Minibinder variants against Congzhengia thiamine diphosphokinase

The target was thiamine diphosphokinase from Congzhengia.

Target sequence: MNALIFAGGDFDGLPEGVCPDDFNLILAADKGYSYAERLRLVPDIFVGDLDSFFDENKIQSREIVRLRPEKDMTDTQEAIQIATRHGADSILVLGALGGRIDHTLANIQLLKFGLDRGVKVALADKDNYITLINTPVRIPRQEGRCLSLIPLTKCEHVFARGVYYPLSDAVMDLGNSLGVSNEFIQEYAEIDPGNGLMLLMVCRKK

Starting binder sequence: GLSEEERKEELRREFRDLARENPREYRRFKREEGNSSLAYFYPFFSAGFSEEDLEELLETFKEFLERRRR

The two are predicted to dock like this:
């Protein structure tokens, strides 16, 4: 099952590579409901605080999950958990990048929350796609975008092929910028994170 | 004849229909076909896939379904 989540952060519209028809479940968290509404999408599930963020009478979703303000998880994390409980194994989150950098970094942490549960989570906006990998992947060339690899743990035996700055049995660790702003030079880039956790980021060049 | 974009949309539609008809197999296909990174990225980038990528994805999934019927 593929789930699409509209989170309540900054939203710049539907990314070009995203087709809503590819998703079986649509969730909106907090202000994210208005983003889905602008795209003429009715979320299956709304996740949010009952203390007056939205007029509940205007929410048309099939299911409403009401969160208490004292919860330890953000609305976005709750939405990922709910999607997972509904059987999602691929989750795309929109409205989770930009604005306050601390919120963006917190949302990036949620990629590991999903990965630990066997769920592939990605964050995207019009300019950026971000996911977390712990196994080799082969990503199709994305025109006009660069490819950045950022280790979240020490990664040994890293390979990157089909890219301008290849890596062969490399060590990538925190504290340097190795792997940032690489480029596709073939029809695919082949990325092996080795034995660690690595952010795979596909970002618009200009 | 169909334009490139019309052919791609037809392939995406065919793949979506096949995946929806075979939800358990689609979940396994995304996990077990390790060299099928196309299935991994499809829900995130489907409109950015080339016609050749979509053809490969669809054909590989059909082959996966045939193996599961045996």
């Amino acid at each position: 099952m593929n789930a699409l989540i509209f989170a309540g952060g900054d939203f710049d519209g539907l990314p070009e590579g995203v087709c809503p028809d590819d998703f079986n479940l649509i969730l909106a968290a907090d202000k994210g409901y208005s983003y889905a509404e602008r795209l003429r999408l009715v979320p299956d599930i709304f996740v949010g605080d009952l203390d007056s963020f939205f007029d509940e009478n205007k929410i048309q979703s099939r299911e409403i999950v009401r969160l208490r303000p004292e919860k330890d998880m953000t609305d976005t994390q709750e939405a990922i958990q709910i999607a997972t409980r509904h059987g999602a194994d691929s989750i795309l989150v929109l409205g989770a990048l930009g604005g306050r950098i601390d919120h963006t970094l917190a949302n990036i942490q949620l990629l590991k929350f999903g990965l630990d549960r066997g769920v592939k989570v990605a964050l995207a906006d019009k300019d950026n796609y971000i996911t977390l990998i712990n196994t080799p992947v082969r990503i199709p060339r994305q025109e006009g975008r660069c490819l950045s690899l950022i280790p979240l743990t020490k990664c040994e035996h890293v390979f990157a092929r089909g890219v301008y700055y290849p890596l062969s049995d490399a060590v990538m660790d925190l504290g340097n910028s190795l792997g940032v702003s690489n480029e596709f030079i073939q029809e695919y880039a082949e990325i092996d994170p080795g034995n660690g956790l690595m952010l795979l980021m596909v970002c618009r060049k200009k | 004849g169909l334009s490139e974009e019309e052919r791609k949309e037809e392939l995406r539609r065919e793949f979506r229909d096949l995946a929806r008809e075979n939800p358990r197999e689609y979940r396994r296909f995304k996990r077990e076909e390790g060299n099928s990174s196309l299935a991994y990225f499809y829900p995130f980038f489907s409109a950015g896939f080339s016609e050749e990528d979509l053809e490969e994805l669809l054909e590989t999934f059909k082959e996966f379904l045939e193996r599961r019927r045996r």

All structures and outcomes here are model predictions, and none was measured experimentally.

1. The Phe45Ile replacement in the binder was predicted to leave affinity about unchanged, and the starting design was kept. Phe45, in a loop, had packed against target Tyr129, Gln142 and Val202; isoleucine traded Val202 for Ile139. Although binder Ser46 lost its hydrogen bonds, a smaller hydrophobic side chain appeared adequate here.

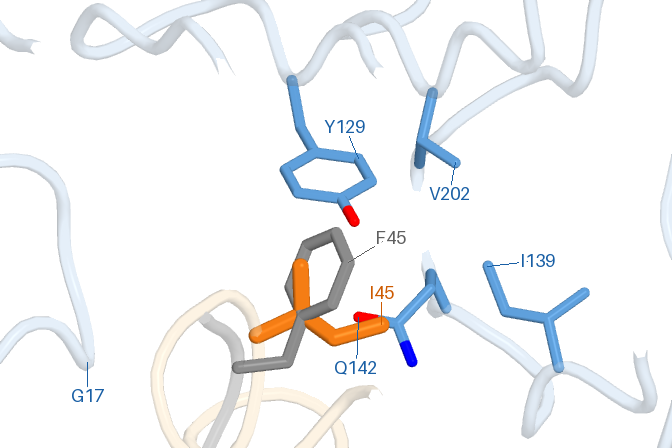
Phe45Ile near target Tyr129, Ile139, Gln142 and Val202, with the old side chain gray, the new one orange and target residues blue. These views use one predicted model apiece and draw its polar contacts as dashes; a bond that most other predictions lack is treated as absent in the text.

2. Modelling Ser36Gly suggested better binding, and this variant became the best design so far. Neither residue at this third-helix position made steady contact with the target, but binder Phe41 gained packing against target Arg138 and Pro140. The benefit was presumably indirect, perhaps a small adjustment of the helix.

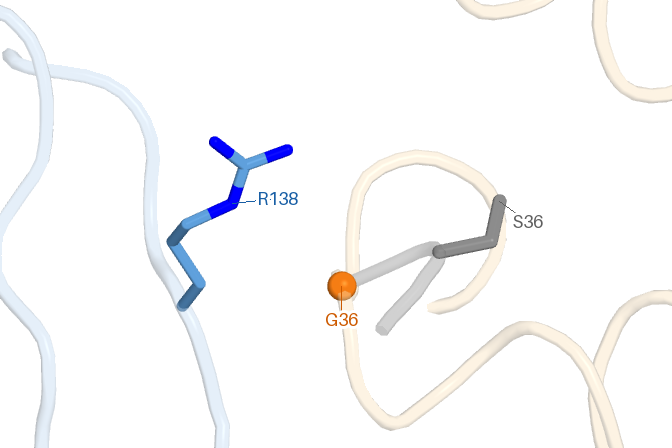
Ser36Gly near target Arg138.

3. The Ser37Phe variant, built from the best design so far, was a far weaker predicted binder and was dropped. Ser37, in the third helix, had hydrogen-bonded to the backbone of target Arg138. The phenyl ring reached target Pro140 and Tyr188 but could not make that bond. Binder Glu56 also lost its salt bridge to Arg138, suggesting that the added bulk disturbed neighboring contacts.

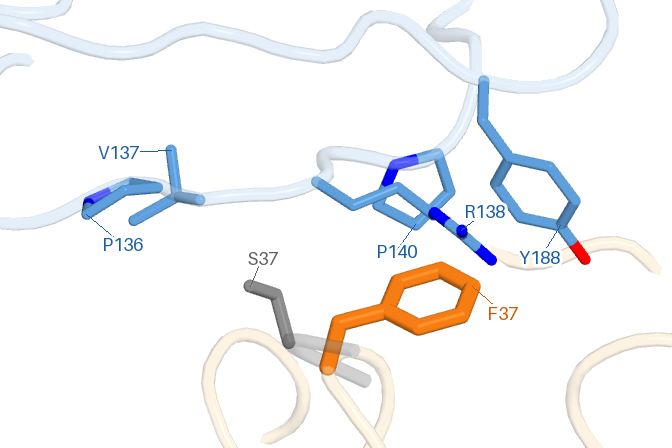
Ser37Phe near target Val137, Arg138, Pro140 and Tyr188.

4. The computed effect of Arg20His on binding was detrimental, and it was not kept. From the first helix, Arg20 had donated a hydrogen bond to the backbone of target Asp21. Histidine only grazed target Asn24 and was probably too short to bridge the same gap.

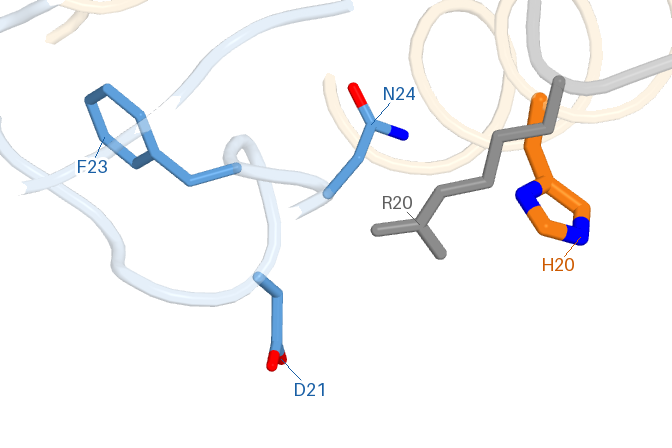
Arg20His near target Asp21, Phe23 and Asn24.

5. The variant combining Phe45Met, Ala47Gly, Gly48Phe and Asp53Leu performed better in the model than the best design so far, and replaced it. Gly48 had hardly reached the target, whereas Phe48 lay against its Glu16, Gly17, Gln142 and Arg145. Met45 packed against target Tyr129, Ile139 and Pro140, and Gly47 retained the backbone hydrogen bond to Gly17. In the fourth helix, Leu53 exchanged aspartate's hydrogen bond to target Tyr188 for packing against Tyr188 and Pro140. Broader nonpolar coverage plausibly helped, but no single replacement could be credited.

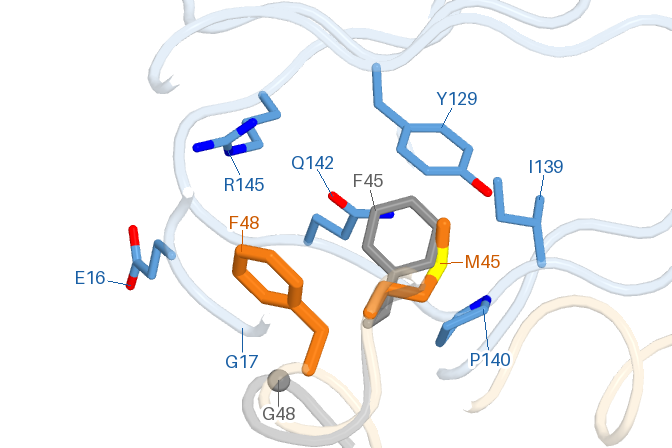
Phe45Met and Gly48Phe near target Glu16, Gly17, Tyr129, Pro140, Gln142 and Arg145.

6. The Ser46Asn variant was expected to bind less strongly and was set aside. Like serine, asparagine at this loop position paired its backbone with target Gly17 and hydrogen-bonded to target Asp22. The contacts did not explain the decline.

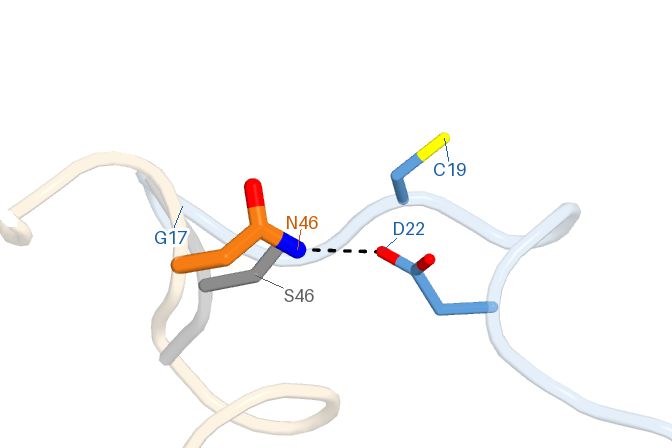
Ser46Asn near target Gly17, Cys19 and Asp22.

7. The Ser37Phe replacement, now made alongside the changes from variant 5, reduced predicted affinity and was discarded. The ring packed against target Val137 and Arg138, but serine's hydrogen bond to the Arg138 backbone again disappeared. In both settings, a small polar side chain seemed to suit this exposed stretch of target backbone better than an aromatic one.

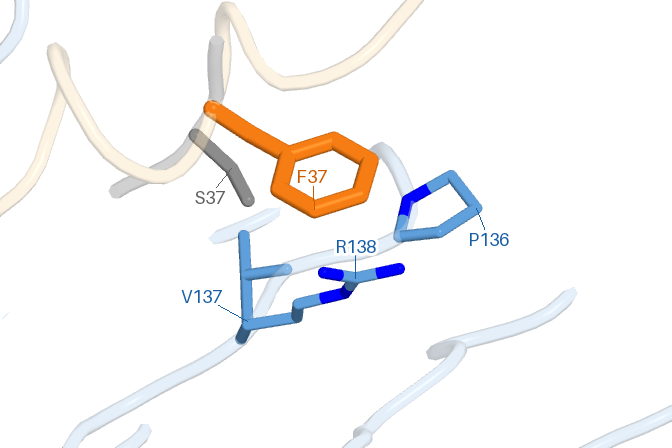
Ser37Phe near target Pro136, Val137 and Arg138.

8. Modelling Arg20Lys, Tyr26Trp, Lys30Leu and Phe41Leu together suggested much poorer binding, and none was kept. No reliable bound structure emerged, so the new contacts were unknown. Previously, Arg20 had bonded to the target Asp21 backbone, Tyr26 had brushed Asn2, and Phe41 had packed against Thr131 and Val137. Lys30, in the second helix, had formed a salt bridge with target Asp89 and hydrogen bonds to Asn2 and Ser90. Leucine can make neither, a plausible but unisolated cause.

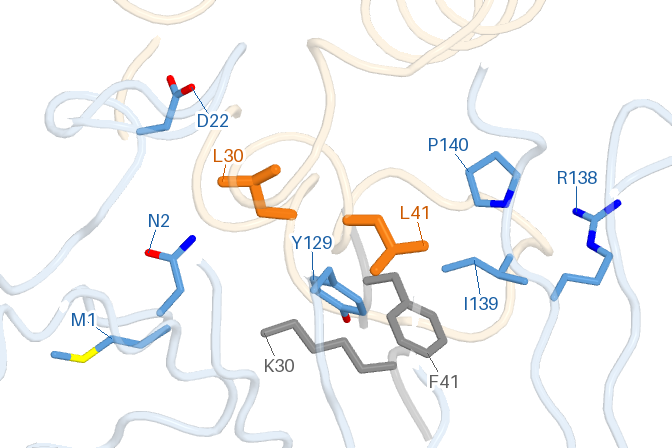
Phe41Leu and Lys30Leu with target Asn2, Tyr129, Ile139 and Pro140.

9. The Phe48Trp variant was the stronger predicted binder when compared with the best design so far, and took its place. Tryptophan retained packing against target Glu16, Gln142 and Arg145, gave up Gly17, and reached Pro140 and Glu143. It also hydrogen-bonded to the Glu16 backbone. A broad ring with an NH donor appeared well suited to spanning these two target loops.

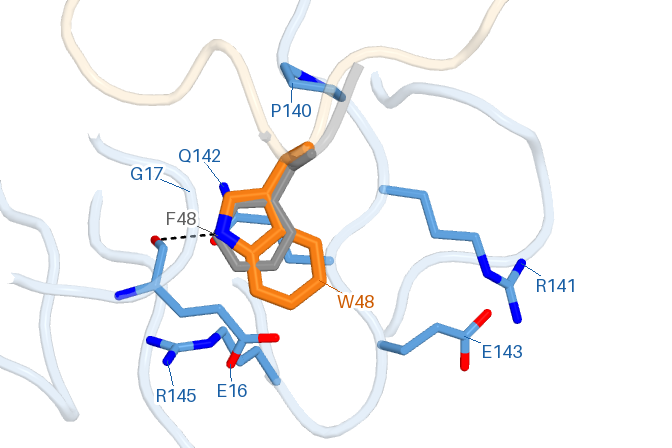
Phe48Trp near target Glu16, Pro140, Gln142, Glu143 and Arg145.

10. The modelled effect of Ser46Asn, this time with Trp48 present, was unfavorable, and serine stayed. The bonds to target Gly17 and Asp22 persisted, but binder Tyr42 lost its hydrogen bond to Asp22, and binder Tyr26 lost its bond to target Asn2. These losses had not appeared in variant 6, so the shared cause remained unclear; the larger amide may simply have fitted less well.

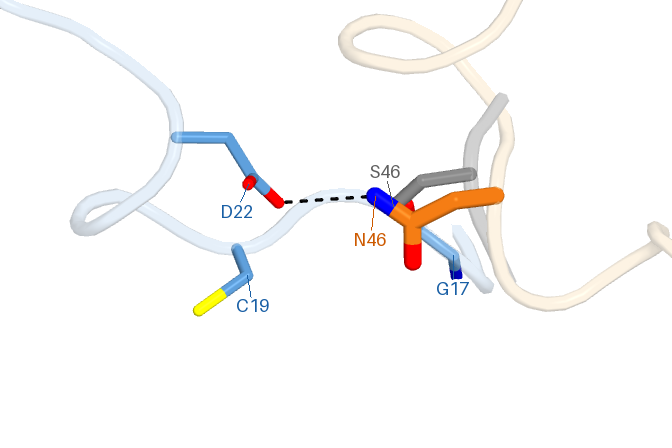
Ser46Asn beside target Gly17, Cys19 and Asp22.

11. The variant carrying Arg27Lys, Tyr40Glu, Tyr42Trp and Pro43Val performed far worse in the predictions than the best design so far, and was dropped. It could not be placed reliably on the target. Arg27 had formed a salt bridge with target Asp89. In the third helix, Tyr40 had contacted target Ser90, Lys120 and Thr131, Tyr42 had bonded to Asp22, and Pro43 had rested against Asn2 and Phe23. Their individual contributions could not be separated.

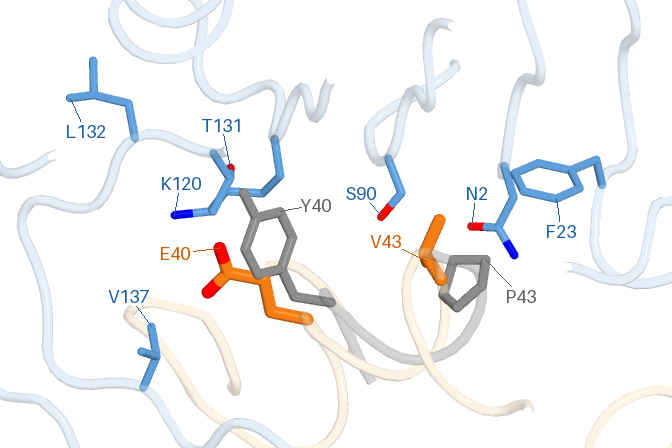
Tyr40Glu and Pro43Val, superimposed on the earlier pose, near target Asn2, Phe23, Lys120 and Thr131.

12. The Asn35Pro variant was expected to bind about as strongly as the best design so far, and was not adopted. Asn35, in the loop before the third helix, had hydrogen-bonded to target Arg138, while proline only skimmed target Lys120 and Thr135. That hydrogen bond therefore seemed dispensable.

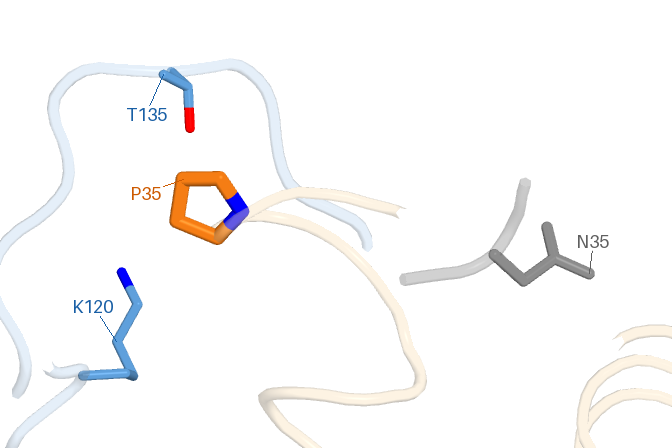
Asn35Pro near target Lys120 and Thr135, with the earlier binder superimposed on the new pose.

13. The combined Asn35Pro, Phe41Asp, Met45Ile and Trp48Tyr replacements were roughly neutral for predicted affinity and were not carried forward. Phe41 had packed against target Tyr129, Thr131, Val137 and Ile139; aspartate instead formed a salt bridge with target Lys120, to which the Pro35 backbone also bonded. Ile45 matched methionine's contacts with target Tyr129 and Pro140. Tyr48 covered less of the target than tryptophan and lacked the Glu16 hydrogen bond. The new polar contacts may have offset the lost packing.

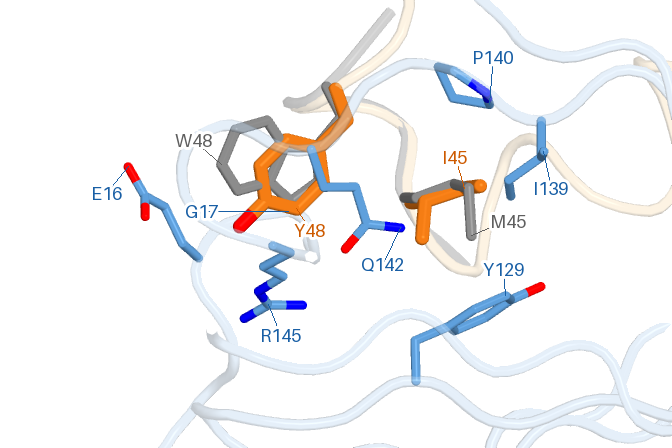
Trp48Tyr and Met45Ile near target Glu16, Gly17, Tyr129, Pro140 and Gln142.

14. Modelling Tyr26Phe, Arg27Leu, Lys30Glu and Tyr42Ala together suggested much poorer binding, and the set was discarded. No dependable complex was obtained. The replacements removed the hydroxyls that had bonded Tyr26 to target Asn2 and Tyr42 to target Asp22, along with both positive charges paired with target Asp89. Glu30 might also have repelled Asp89, although no one change could be blamed.

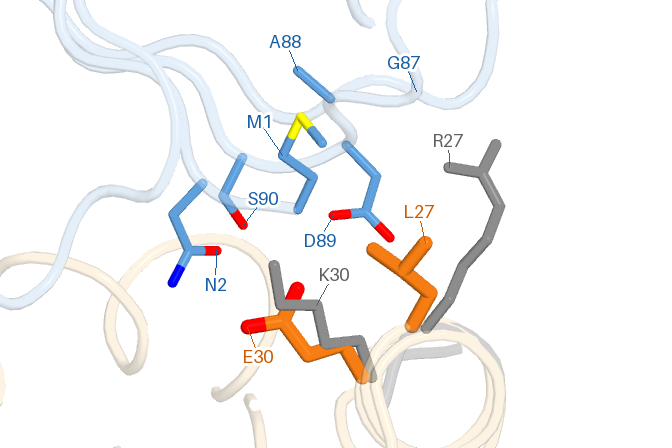
Lys30Glu and Arg27Leu, superimposed on the earlier pose, near target Asn2, Asp89 and Ser90.

15. The Arg31Lys variant was predicted to be neither clearly stronger nor weaker than the best design so far, and arginine was retained. From the second helix, Arg31 had hydrogen-bonded to the backbone of target Gly118, whereas lysine made no lasting contact. That bond apparently contributed little.

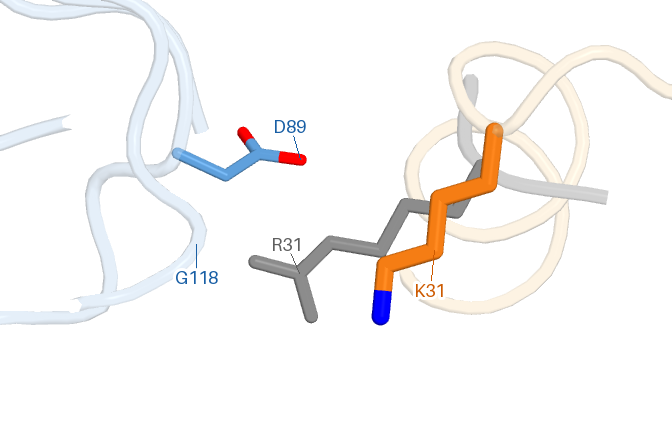
Arg31Lys near target Asp89 and Gly118.

16. The computed effect of Tyr42Ile was strongly detrimental, and it was not kept. Tyr42 had both packed against target Asp22 and hydrogen-bonded to it, while the shorter isoleucine scarcely reached it. Binder Phe41, Phe44 and Trp48 also lost some of their earlier contacts. Variant 13 had lost the same hydrogen bond without a net penalty, so the ring's packing probably mattered too.

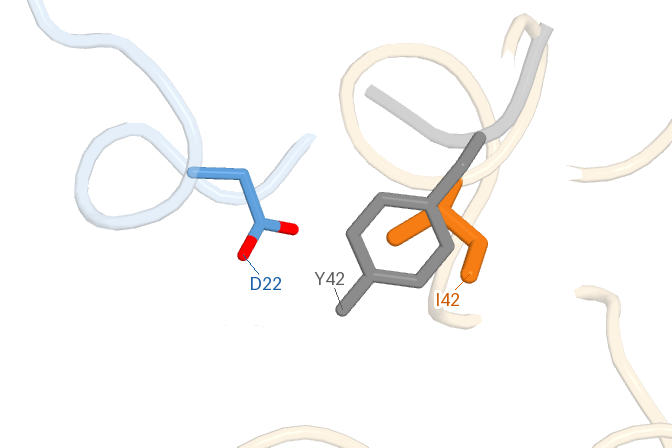
Tyr42Ile near target Asp22.

17. The Arg27Glu variant performed far worse in the model than the best design so far, and was dropped. The salt bridge to target Asp89 gave way to two negative charges in close proximity. The binder shifted on the target, losing the Lys30 salt bridge to Asp89 and the Tyr26 hydrogen bond to Asn2. Repulsion probably dislodged this part of the second helix.

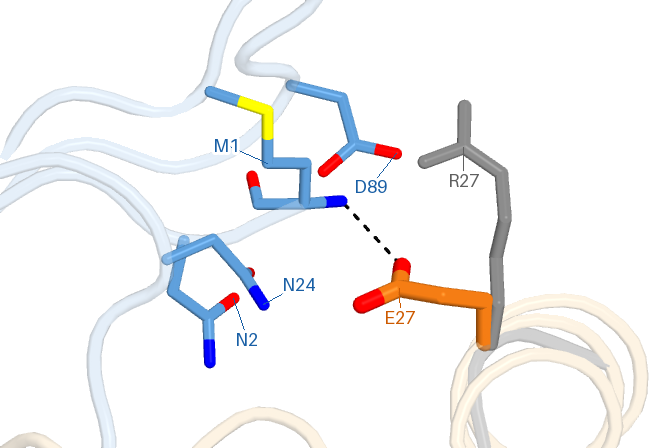
Arg27Glu near target Asn2 and Asp89, with the earlier binder superimposed on the new pose.

The best design overall was variant 9, which differed from the start by Ser36Gly, Phe45Met, Ala47Gly, Gly48Trp and Asp53Leu. It was predicted to bind far better than the starting design, with a confidently modelled interface.

Final binder sequence: GLSEEERKEELRREFRDLARENPREYRRFKREEGNGSLAYFYPFMSGWFSEELLEELLETFKEFLERRRR

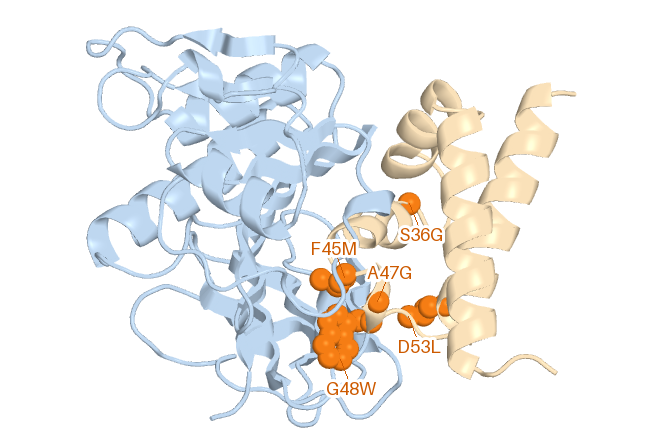
The final complex, with the target pale blue, the binder pale orange and side chains that differ from the start as orange spheres.

The predictions favored a binder that met the target's acidic residues with positive charges and hydrogen-bond donors: Arg27 and Lys30 at target Asp89, Tyr42 and Ser46 at Asp22, and the long Arg20 at the Asp21 backbone. They also favored tryptophan at binder position 48, spanning the target loops around Glu16 and Gln142, along with glycine at 36 and a small polar residue at 37. Binder Phe44, never varied, packed against target Ile91, Leu92, Ala122 and Tyr129, while hydrophobic residues at 45 and 53 flanked target Pro140. Positions 31, 35 and 45 tolerated the replacements tried, as did 41 in one combination. The models argued against negative charge at 27, isoleucine at 42, phenylalanine at 37, histidine at 20 and asparagine at 46, and against replacing several partners of target Asn2, Asp22 and Asp89 at once.